# Side-chain replacements in an antibody Fv against an Arm DNA-binding domain

The starting design is an antibody Fv modelled against an Arm DNA-binding domain-containing protein from Pseudomonadota. VH lies mainly along an acidic helix of the target, while VL covers the end of that helix and the neighboring strands.

Target sequence: MLTDKACRQAKGVEKPYKLSDARGLYLYVTPTGFRSWRWKYRFAGKEKRLTFGPYPDITLAKAREQRDDAA

Starting design: VH: EVKLVESGGGLVAPGGSLKLSCAASGFTVNSYLMSWVRQTPEKRLEWVAYILAYVNVAYYPDTVKGRFTISRDNAKNTLYLQMSSLKSEDTAIYYCIRRRGSRVYWGQGTTLTVSS VL: DVLMTQTPLSLPVSLGDQASISCRSSQTVYDEDFGYMIEWYLQKPGQSPKLLIYRVSNRASGVPDRFSGSGSGTDFTLKISRVEAEDLGVYYCFQKSVESYTFGGGTKLEIK

Predicted structure:
Amino acid sequence: MLTDKACRQAKGVEKPYKLSDARGLYLYVTPTGFRSWRWKYRFAGKEKRLTFGPYPDITLAKAREQRDDAA
Amino acid sequence: EVKLVESGGGLVAPGGSLKLSCAASGFTVNSYLMSWVRQTPEKRLEWVAYILAYVNVAYYPDTVKGRFTISRDNAKNTLYLQMSSLKSEDTAIYYCIRRRGSRVYWGQGTTLTVSS
Amino acid sequence: DVLMTQTPLSLPVSLGDQASISCRSSQTVYDEDFGYMIEWYLQKPGQSPKLLIYRVSNRASGVPDRFSGSGSGTDFTLKISRVEAEDLGVYYCFQKSVESYTFGGGTKLEIK
Repeated sequence: MLTDKACRQAKGVEKPYKLSDARGLYLYVTPTGFRSWRWKYRFAGKEKRLTFGPYPDITLAKAREQRDDAA
Repeated sequence: EVKLVESGGGLVAPGGSLKLSCAASGFTVNSYLMSWVRQTPEKRLEWVAYILAYVNVAYYPDTVKGRFTISRDNAKNTLYLQMSSLKSEDTAIYYCIRRRGSRVYWGQGTTLTVSS
Repeated sequence: DVLMTQTPLSLPVSLGDQASISCRSSQTVYDEDFGYMIEWYLQKPGQSPKLLIYRVSNRASGVPDRFSGSGSGTDFTLKISRVEAEDLGVYYCFQKSVESYTFGGGTKLEIK
């Protein structure tokens, strides 16, 4: 499970990376340090993704609500 | 008390346009997944749009994609459905719906008739 | 898209009877994280639909325990153990996914 502290402290590194929460939600972090919420889900046997918006405008709590609404 | 009041329905000729409104009270529209579902004269229920909480990200079925636009005005606490290129198949009662996870609230509906 | 086929179209009953309504999806709708996102709605005459059951078998707030849902794979069932007059109306099954929301065609529960 992801924490507010981990989201706040996430910084860009050489390659983009993700910080996973639960049930397909993760924070995507670019090399420049841009952070955005993505949600990985499966549809018709295929893996797909939604973008829920930028951190910190969209907090961890709001992103979790968006995941649960969309699921 | 949560209230959803749809308005703006009426009679429109094929090819016409109409904007439906859903005035919300008792909650903030921006904080919920909001959607429109219609009920045809044959009593079938069809989803036509939803918009995610907090962001302007919206989804539509192929039947209305490109013709309908869901939006909200946070200052007025109101959800909209802008409809264009209307067809007789769009004749229905249109319901505004609020979702939070598995909790769902339906408005009372507004009627659109598309006819010559 | 996922088609939802609902049977029967009309279900005449006497008060106190058990009622059973079937809903079949055209493909499995199972999600590893969320399970089956299947809902059941009741629309009484002159009213908008109201949620009865979510995630296959969970009763919504205020829904009497005579309503129960079950199912897996592609087959889902709503049962009413003892039909009361307030239960009359049209029942709809519903599946939701990010890209597609689909309702069944409806089952009218009515008095014989």

Numbering is sequential along each chain. Binder residues carry the prefix VH or VL, and unprefixed residues belong to the target.

On the helix, VH Arg100 forms salt bridges with Glu65 and Asp69, and VH Tyr54 rests against Lys62 and Gln66. VL Lys96 hydrogen-bonds to the backbone of Asp69 and Ala71. VL Val98 and VL Glu99 face the strands, and CDR-L1 reaches the loop residue Arg23. All structures and effects described here are computed, and none has been measured.

## 1. VH leucine 52 to serine and VL valine 98 to methionine

VH Leu52, in CDR-H2, contacts target Phe52, and VL Val98, in CDR-L3, lies against Trp39 and Tyr41. The variant is predicted to perform far worse than the starting design, which remains the current lead.

No reliable binding pose emerges. Serine may remove useful nonpolar surface, or methionine may crowd the aromatic rings, but the effects cannot be separated.

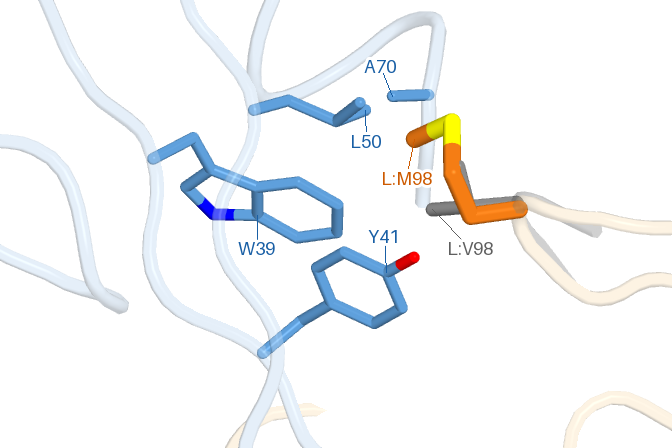
VL valine 98 to methionine, with the old side chain gray, the new one orange, and target Trp39, Tyr41, Leu50 and Ala70 blue. Throughout, dashed lines are the polar contacts of just the one model drawn; some don't hold up in repeat predictions, and the text doesn't count them.

## 2. VH valine 55 to isoleucine and VH glycine 101 to arginine

VH Val55, in CDR-H2, only grazes target Phe52, Gly53 and Gln66. VH Gly101, in CDR-H3, makes a backbone hydrogen bond to Asp69. The predicted effect is favorable, and the variant becomes the current lead.

VH Ile55 now sits against target Phe52, whereas VH Arg101 merely brushes Asp69. Better nonpolar packing, added positive charge near the acidic helix, or both may account for the gain.

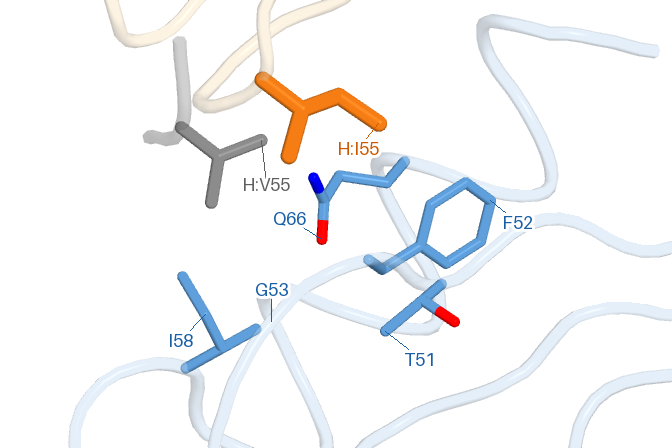
VH valine 55 to isoleucine, with target Phe52, Gly53 and Gln66.

## 3. VH tyrosine 54 to leucine and VL glutamate 99 to glutamine

VH Tyr54, in CDR-H2, spans Ile58, Lys62 and Gln66. VL Glu99, in CDR-L3, hydrogen-bonds to Tyr41, touches Phe43 and forms a salt bridge with Lys48. For this pair, the model expects binding to fall sharply, and neither replacement is kept.

Leucine no longer reaches Lys62, and glutamine retains only Phe43. Losing the charge pair is a plausible cause, although the smaller VH side chain may contribute.

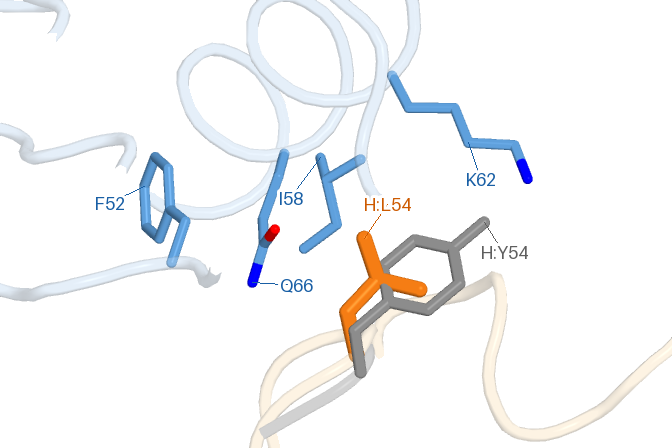
VH tyrosine 54 to leucine, with target Ile58, Lys62 and Gln66.

## 4. VH leucine 52 to phenylalanine and VL serine 97 to aspartate

In the current lead, VH Leu52 touches Ala70, and VL Ser97, in CDR-L3, has no consistent partner. One would expect the variant to bind more tightly, and it becomes the current lead.

VH Phe52 reaches target Leu50, Phe52 and Ala70, while VL Asp97 meets Phe43. Elsewhere, VH Arg101 gains a salt bridge with Asp68 and VH Tyr54 a hydrogen bond to Glu65, though VL Phe34 leaves Arg67 and Ala71. The ring probably fills the nonpolar patch more completely, but neither replacement can be credited alone.

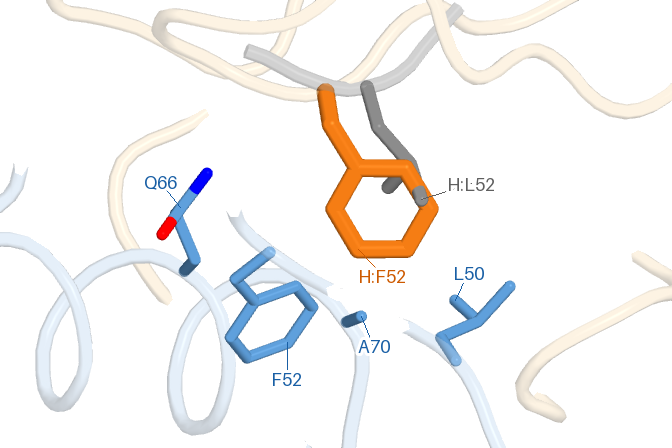
VH leucine 52 to phenylalanine, with target Leu50, Phe52 and Ala70.

## 5. VL phenylalanine 34 to valine and VL glutamate 99 to tyrosine

VL Phe34, in CDR-L1, lies against Arg23, and VL Glu99 engages Tyr41, Phe43 and Lys48. Judged against the current lead, the variant's modelled hold is far looser, and it is set aside.

Valine leaves Arg23 and only skims Ala71. Tyrosine keeps the Tyr41 hydrogen bond and the Phe43 contact but loses Lys48. The missing salt bridge and the reduced cover of Arg23 may both matter.

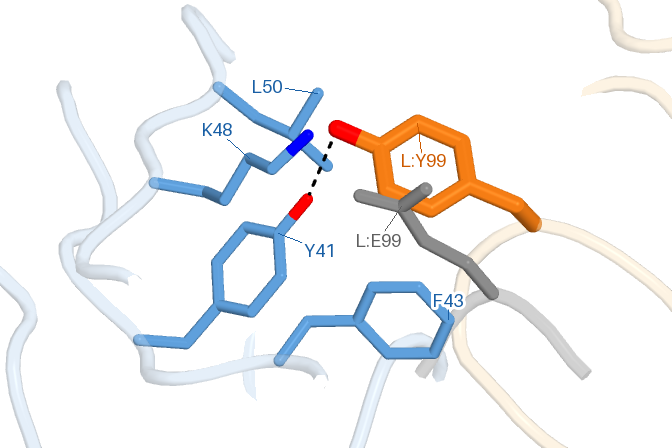
VL glutamate 99 to tyrosine, with target Tyr41, Phe43 and Lys48.

## 6. VH isoleucine 55 to histidine and VH arginine 100 to histidine

VH Ile55 contacts target Phe52, and VH Arg100, in CDR-H3, pairs with Glu65 and Asp69. The variant is predicted to perform far worse than the current lead and is dropped.

VH His55 still meets target Phe52. VH His100 touches Glu65 and hydrogen-bonds to Asp69, but the salt bridges disappear, as does that between VH Arg101 and Asp68. Histidine, shorter and mostly neutral, is probably a poor substitute for arginine on this helix.

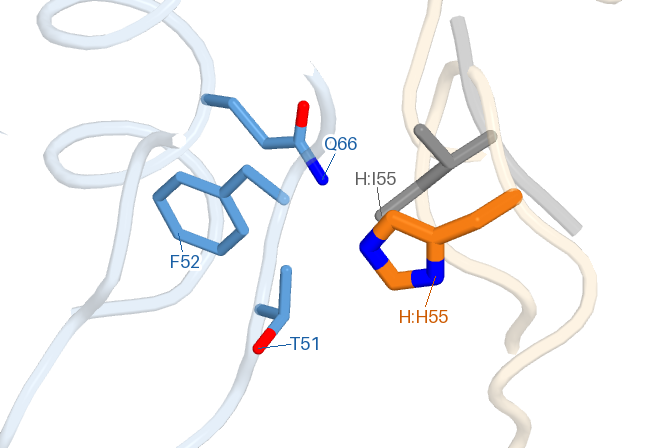
VH isoleucine 55 to histidine, with target Thr51, Phe52 and Gln66.

## 7. VH phenylalanine 52 to tyrosine and VL glutamate 99 to tryptophan

VH Phe52 sits among target Leu50, Phe52 and Ala70, and VL Glu99 bonds with Tyr41 and Lys48. The computed effect is strongly unfavorable, so the current lead stands.

The variant cannot be placed reliably on the target, leaving no contacts to interpret. Tryptophan removes a negative charge, and the added tyrosine hydroxyl may be hard to accommodate in a nonpolar patch.

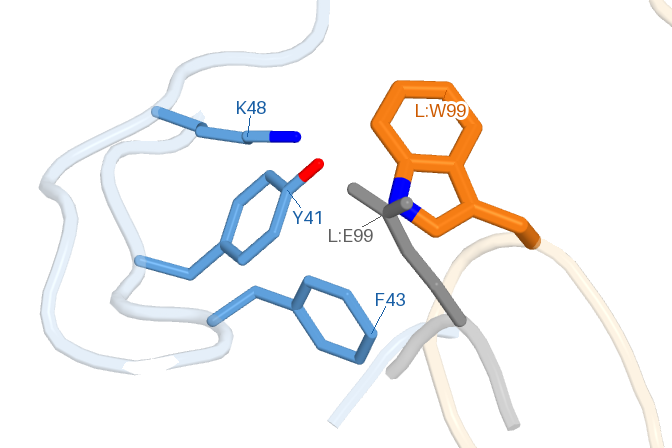
VL glutamate 99 to tryptophan, with target Tyr41, Phe43 and Lys48.

## 8. VH valine 57 to isoleucine and VL glutamate 99 to leucine

VH Val57, in CDR-H2, touches Leu50, near the partners of VL Glu99: Tyr41, Phe43 and Lys48. The model expects binding to fall steeply, and the pair is discarded.

VH Ile57 has only a marginal contact with Thr51. VL Leu99 lies against Tyr41 and Ala70, making a backbone hydrogen bond with the latter, and VH Tyr59 loses its hydrogen bond to Tyr41. These changes suggest that the interface shifts without the link to Lys48.

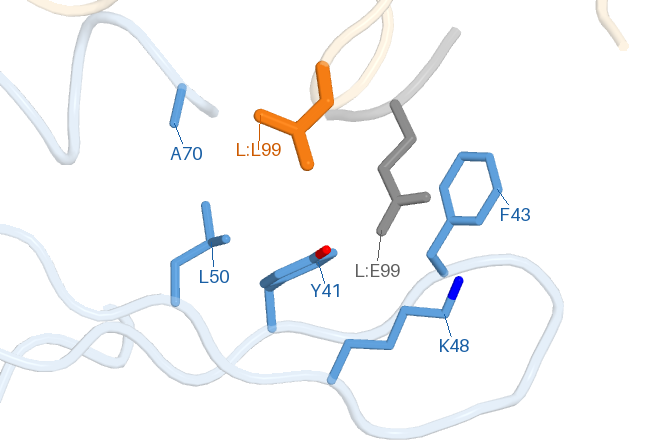
VL glutamate 99 to leucine, with target Tyr41, Phe43, Lys48 and Ala70.

## 9. VL glutamate 99 to phenylalanine and VL serine 100 to valine

Both CDR-L3 residues touch Phe43, and VL Glu99 also bonds with Tyr41 and Lys48. One would expect the variant to bind far more weakly than the current lead, which is retained.

VL Phe99 only rests against Tyr41, and VL Val100 finds no lasting partner. VH Val57 loses Leu50, and VH Tyr59 loses its bond to Tyr41. Despite its aromatic residues, this surface appears to need a polar partner.

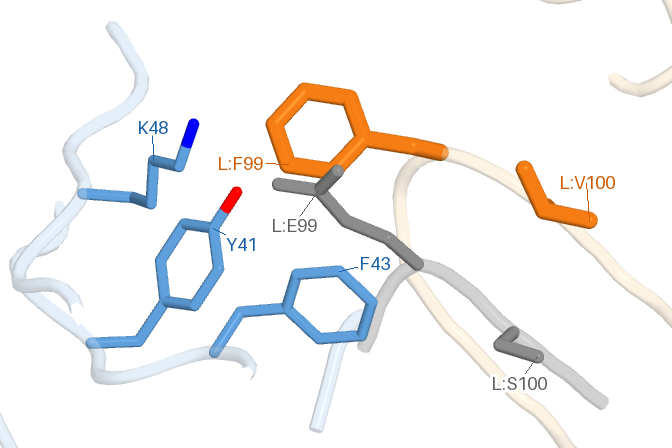
VL glutamate 99 to phenylalanine and VL serine 100 to valine, with target Tyr41, Phe43 and Lys48.

## 10. VH tyrosine 59 to leucine

VH Tyr59, in CDR-H2, hydrogen-bonds to Tyr41 and lies against Leu50. Judged against the current lead, the variant's predicted hold is looser, and it is not kept.

Leucine makes no stable contact, and VH Val57 also loses Leu50. New VH contacts with Ala70 and Gln66 do not compensate. Tyrosine probably supplies both the reach and the hydroxyl needed to engage the strands.

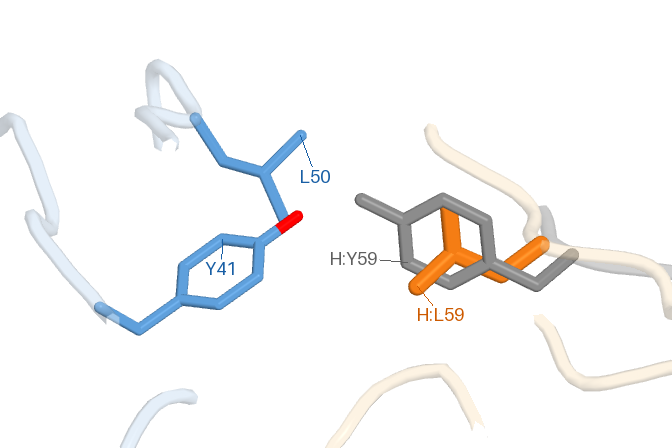
VH tyrosine 59 to leucine, with target Tyr41 and Leu50.

## 11. VH tyrosine 54 to threonine and VL aspartate 97 to glutamate

VH Tyr54 covers Ile58, Lys62 and Gln66 and hydrogen-bonds to Glu65, while VL Asp97 touches Phe43. The variant is predicted to perform worse than the current lead and is set aside.

VL Glu97 preserves the Phe43 contact, but VH Thr54 scarcely reaches Ile58 and Gln66. The salt bridge from VH Arg101 to Asp68 also goes. Loss of the large ring is the likelier cause, though this step does not isolate it.

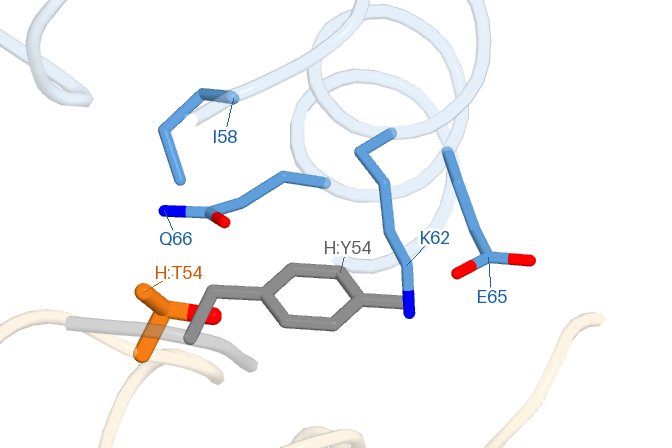
VH tyrosine 54 to threonine, with target Ile58, Lys62, Glu65 and Gln66.

## 12. VL glutamate 99 to tyrosine

This step changes only VL Glu99, the partner of Tyr41, Phe43 and Lys48. The predicted effect is strongly unfavorable, and the current lead stays.

No dependable pose is obtained, but the result shows that this replacement is damaging even without its companion from step 5. Every replacement tried here removes the negative charge, which points to the Lys48 salt bridge as the likely common factor.

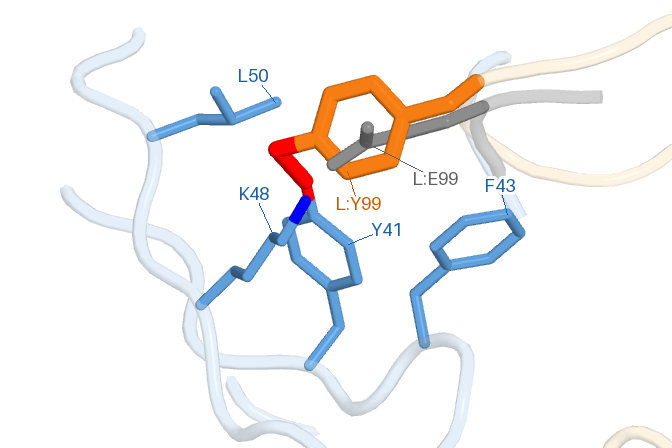
VL glutamate 99 to tyrosine, with target Tyr41, Phe43, Lys48 and Leu50.

## 13. VH arginine 100 to lysine

VH Arg100 lies along Glu65 and Asp69 and forms a salt bridge with each. For lysine, the model expects binding to fall, so arginine is retained.

VH Lys100 pairs with Glu65 but not Asp69, and VH Tyr54 loses its hydrogen bond to Glu65. Charge alone seems insufficient: arginine's broad guanidinium group can probably span acids a helical turn apart better than lysine's compact amine.

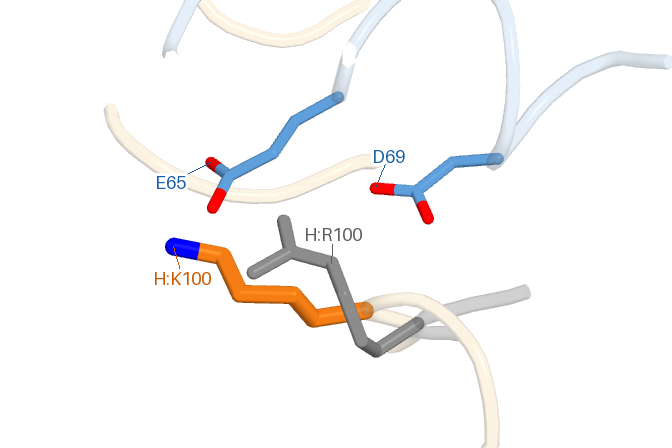
VH arginine 100 to lysine, with target Glu65 and Asp69.

## 14. VH tyrosine 54 to glycine and VH tyrosine 59 to isoleucine

VH Tyr54 engages Ile58, Lys62, Glu65 and Gln66, while VH Tyr59 meets Tyr41 and Leu50. One would expect the variant to bind much more weakly than the current lead, and it is dropped.

Neither new residue maintains contact with the target. CDR-H2 thus loses support on both the helix and the strands, which may explain a larger decline than in steps 10 and 11.

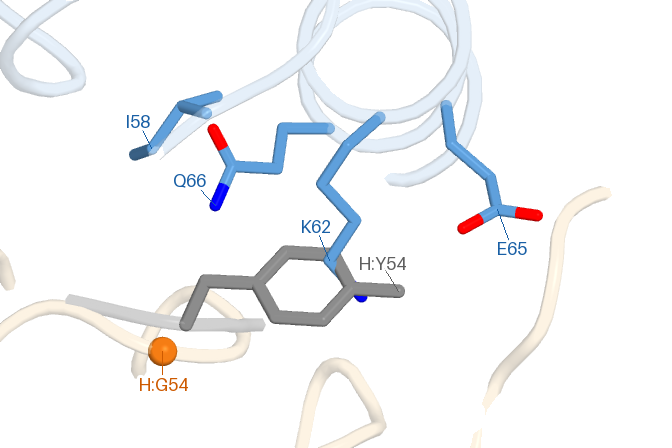
VH tyrosine 54 to glycine, with target Ile58, Lys62, Glu65 and Gln66.

## 15. VH valine 57 to leucine and VH arginine 100 to glycine

VH Val57 contacts Leu50, and VH Arg100 bridges Glu65 and Asp69. Judged against the current lead, the variant's computed hold is far looser, and neither replacement is kept.

VH Leu57 still reaches Leu50, but VH Gly100 only grazes Asp69. The lost salt bridges are the probable cause, in line with step 13, and glycine may also make CDR-H3 more flexible.

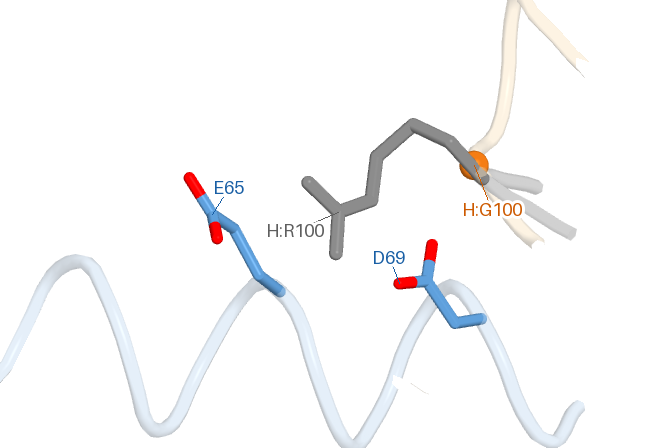
VH arginine 100 to glycine, with target Glu65 and Asp69.

## 16. VL tyrosine 101 to arginine

VL Tyr101, in CDR-L3, makes only glancing contact with Asp69. The variant is predicted to perform better than the current lead and takes its place.

VL Arg101 hydrogen-bonds to the backbone of Ala70. VH Leu33 gains contact with Ala70, VH Phe52 with Trp39 and VH Arg99 with Asp69. VH Arg100 loses its close packing against Asp69 but keeps the salt bridge. Arginine plausibly suits the helix's C-terminal end, where exposed carbonyls attract positively charged donors.

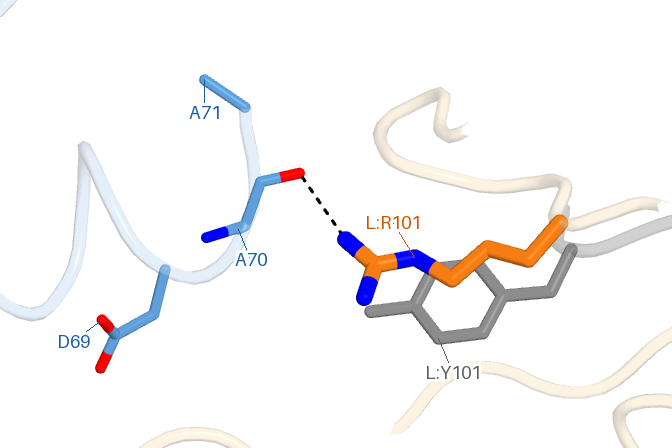
VL tyrosine 101 to arginine, with target Asp69, Ala70 and Ala71.

## 17. VL aspartate 33 to glutamine

VL Asp33, in CDR-L1, rests against Arg23 and forms a salt bridge with it. The replacement has essentially no predicted effect, and the current lead is unchanged.

Glutamine gives up the salt bridge but still touches Arg23 and hydrogen-bonds to the backbone of Lys40. VL Phe34 gains contacts with Trp39, Arg67 and Ala71. These additions may offset the lost charge pair.

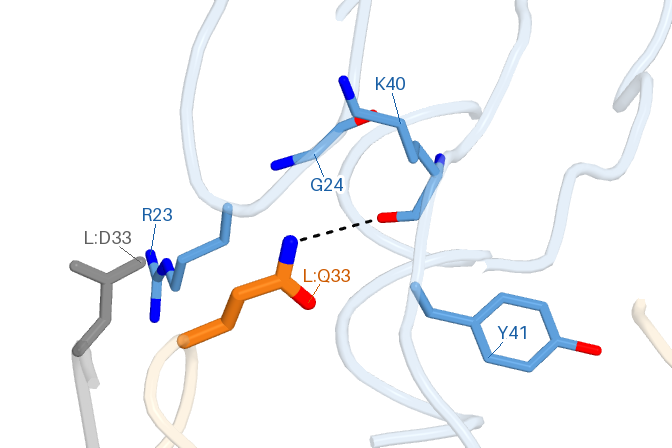
VL aspartate 33 to glutamine, with the old binder overlaid on the new pose, beside target Arg23, Gly24, Lys40 and Tyr41.

## The resulting design

The best design is that of step 16, which is predicted to bind far better than the starting design. It carries VH Ile55 and VH Arg101 from step 2, VH Phe52 and VL Asp97 from step 4, and VL Arg101.

Final design: VH: EVKLVESGGGLVAPGGSLKLSCAASGFTVNSYLMSWVRQTPEKRLEWVAYIFAYINVAYYPDTVKGRFTISRDNAKNTLYLQMSSLKSEDTAIYYCIRRRRSRVYWGQGTTLTVSS VL: DVLMTQTPLSLPVSLGDQASISCRSSQTVYDEDFGYMIEWYLQKPGQSPKLLIYRVSNRASGVPDRFSGSGSGTDFTLKISRVEAEDLGVYYCFQKDVESRTFGGGTKLEIK

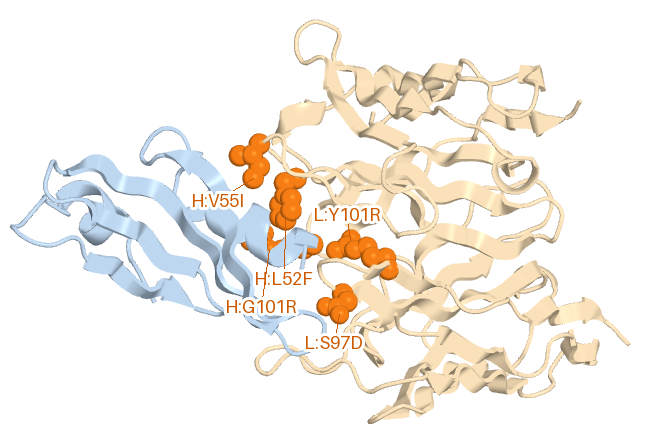
The whole final complex, with the target pale blue, the binder pale orange, and side chains that differ from the start as orange spheres.

## What the predictions favor

Along the acidic helix, the predictions favor arginine: at VH 100 for Glu65 and Asp69, at VH 101 for Asp68, and at VL 101 for the backbone of Ala70. On the strands, they favor glutamate at VL 99, paired with Lys48 and hydrogen-bonded to Tyr41. The charge at VL 33 appears less important, since glutamine serves about as well.

Between these polar sites, the favored CDR-H2 is aromatic and nonpolar. VH Tyr54 lies on the helix, VH Tyr59 reaches Tyr41 and Leu50, and VH Phe52 and VH Ile55 cover the patch around target Phe52. Support for VH positions 52, 54, 55 and 101, and for aspartate at VL 97, comes only from paired replacements and is less certain.

The predictions argue against uncharged residues at VL 99, against smaller side chains in place of VH Tyr54 or VH Tyr59, and against replacing VH Arg100, even with lysine.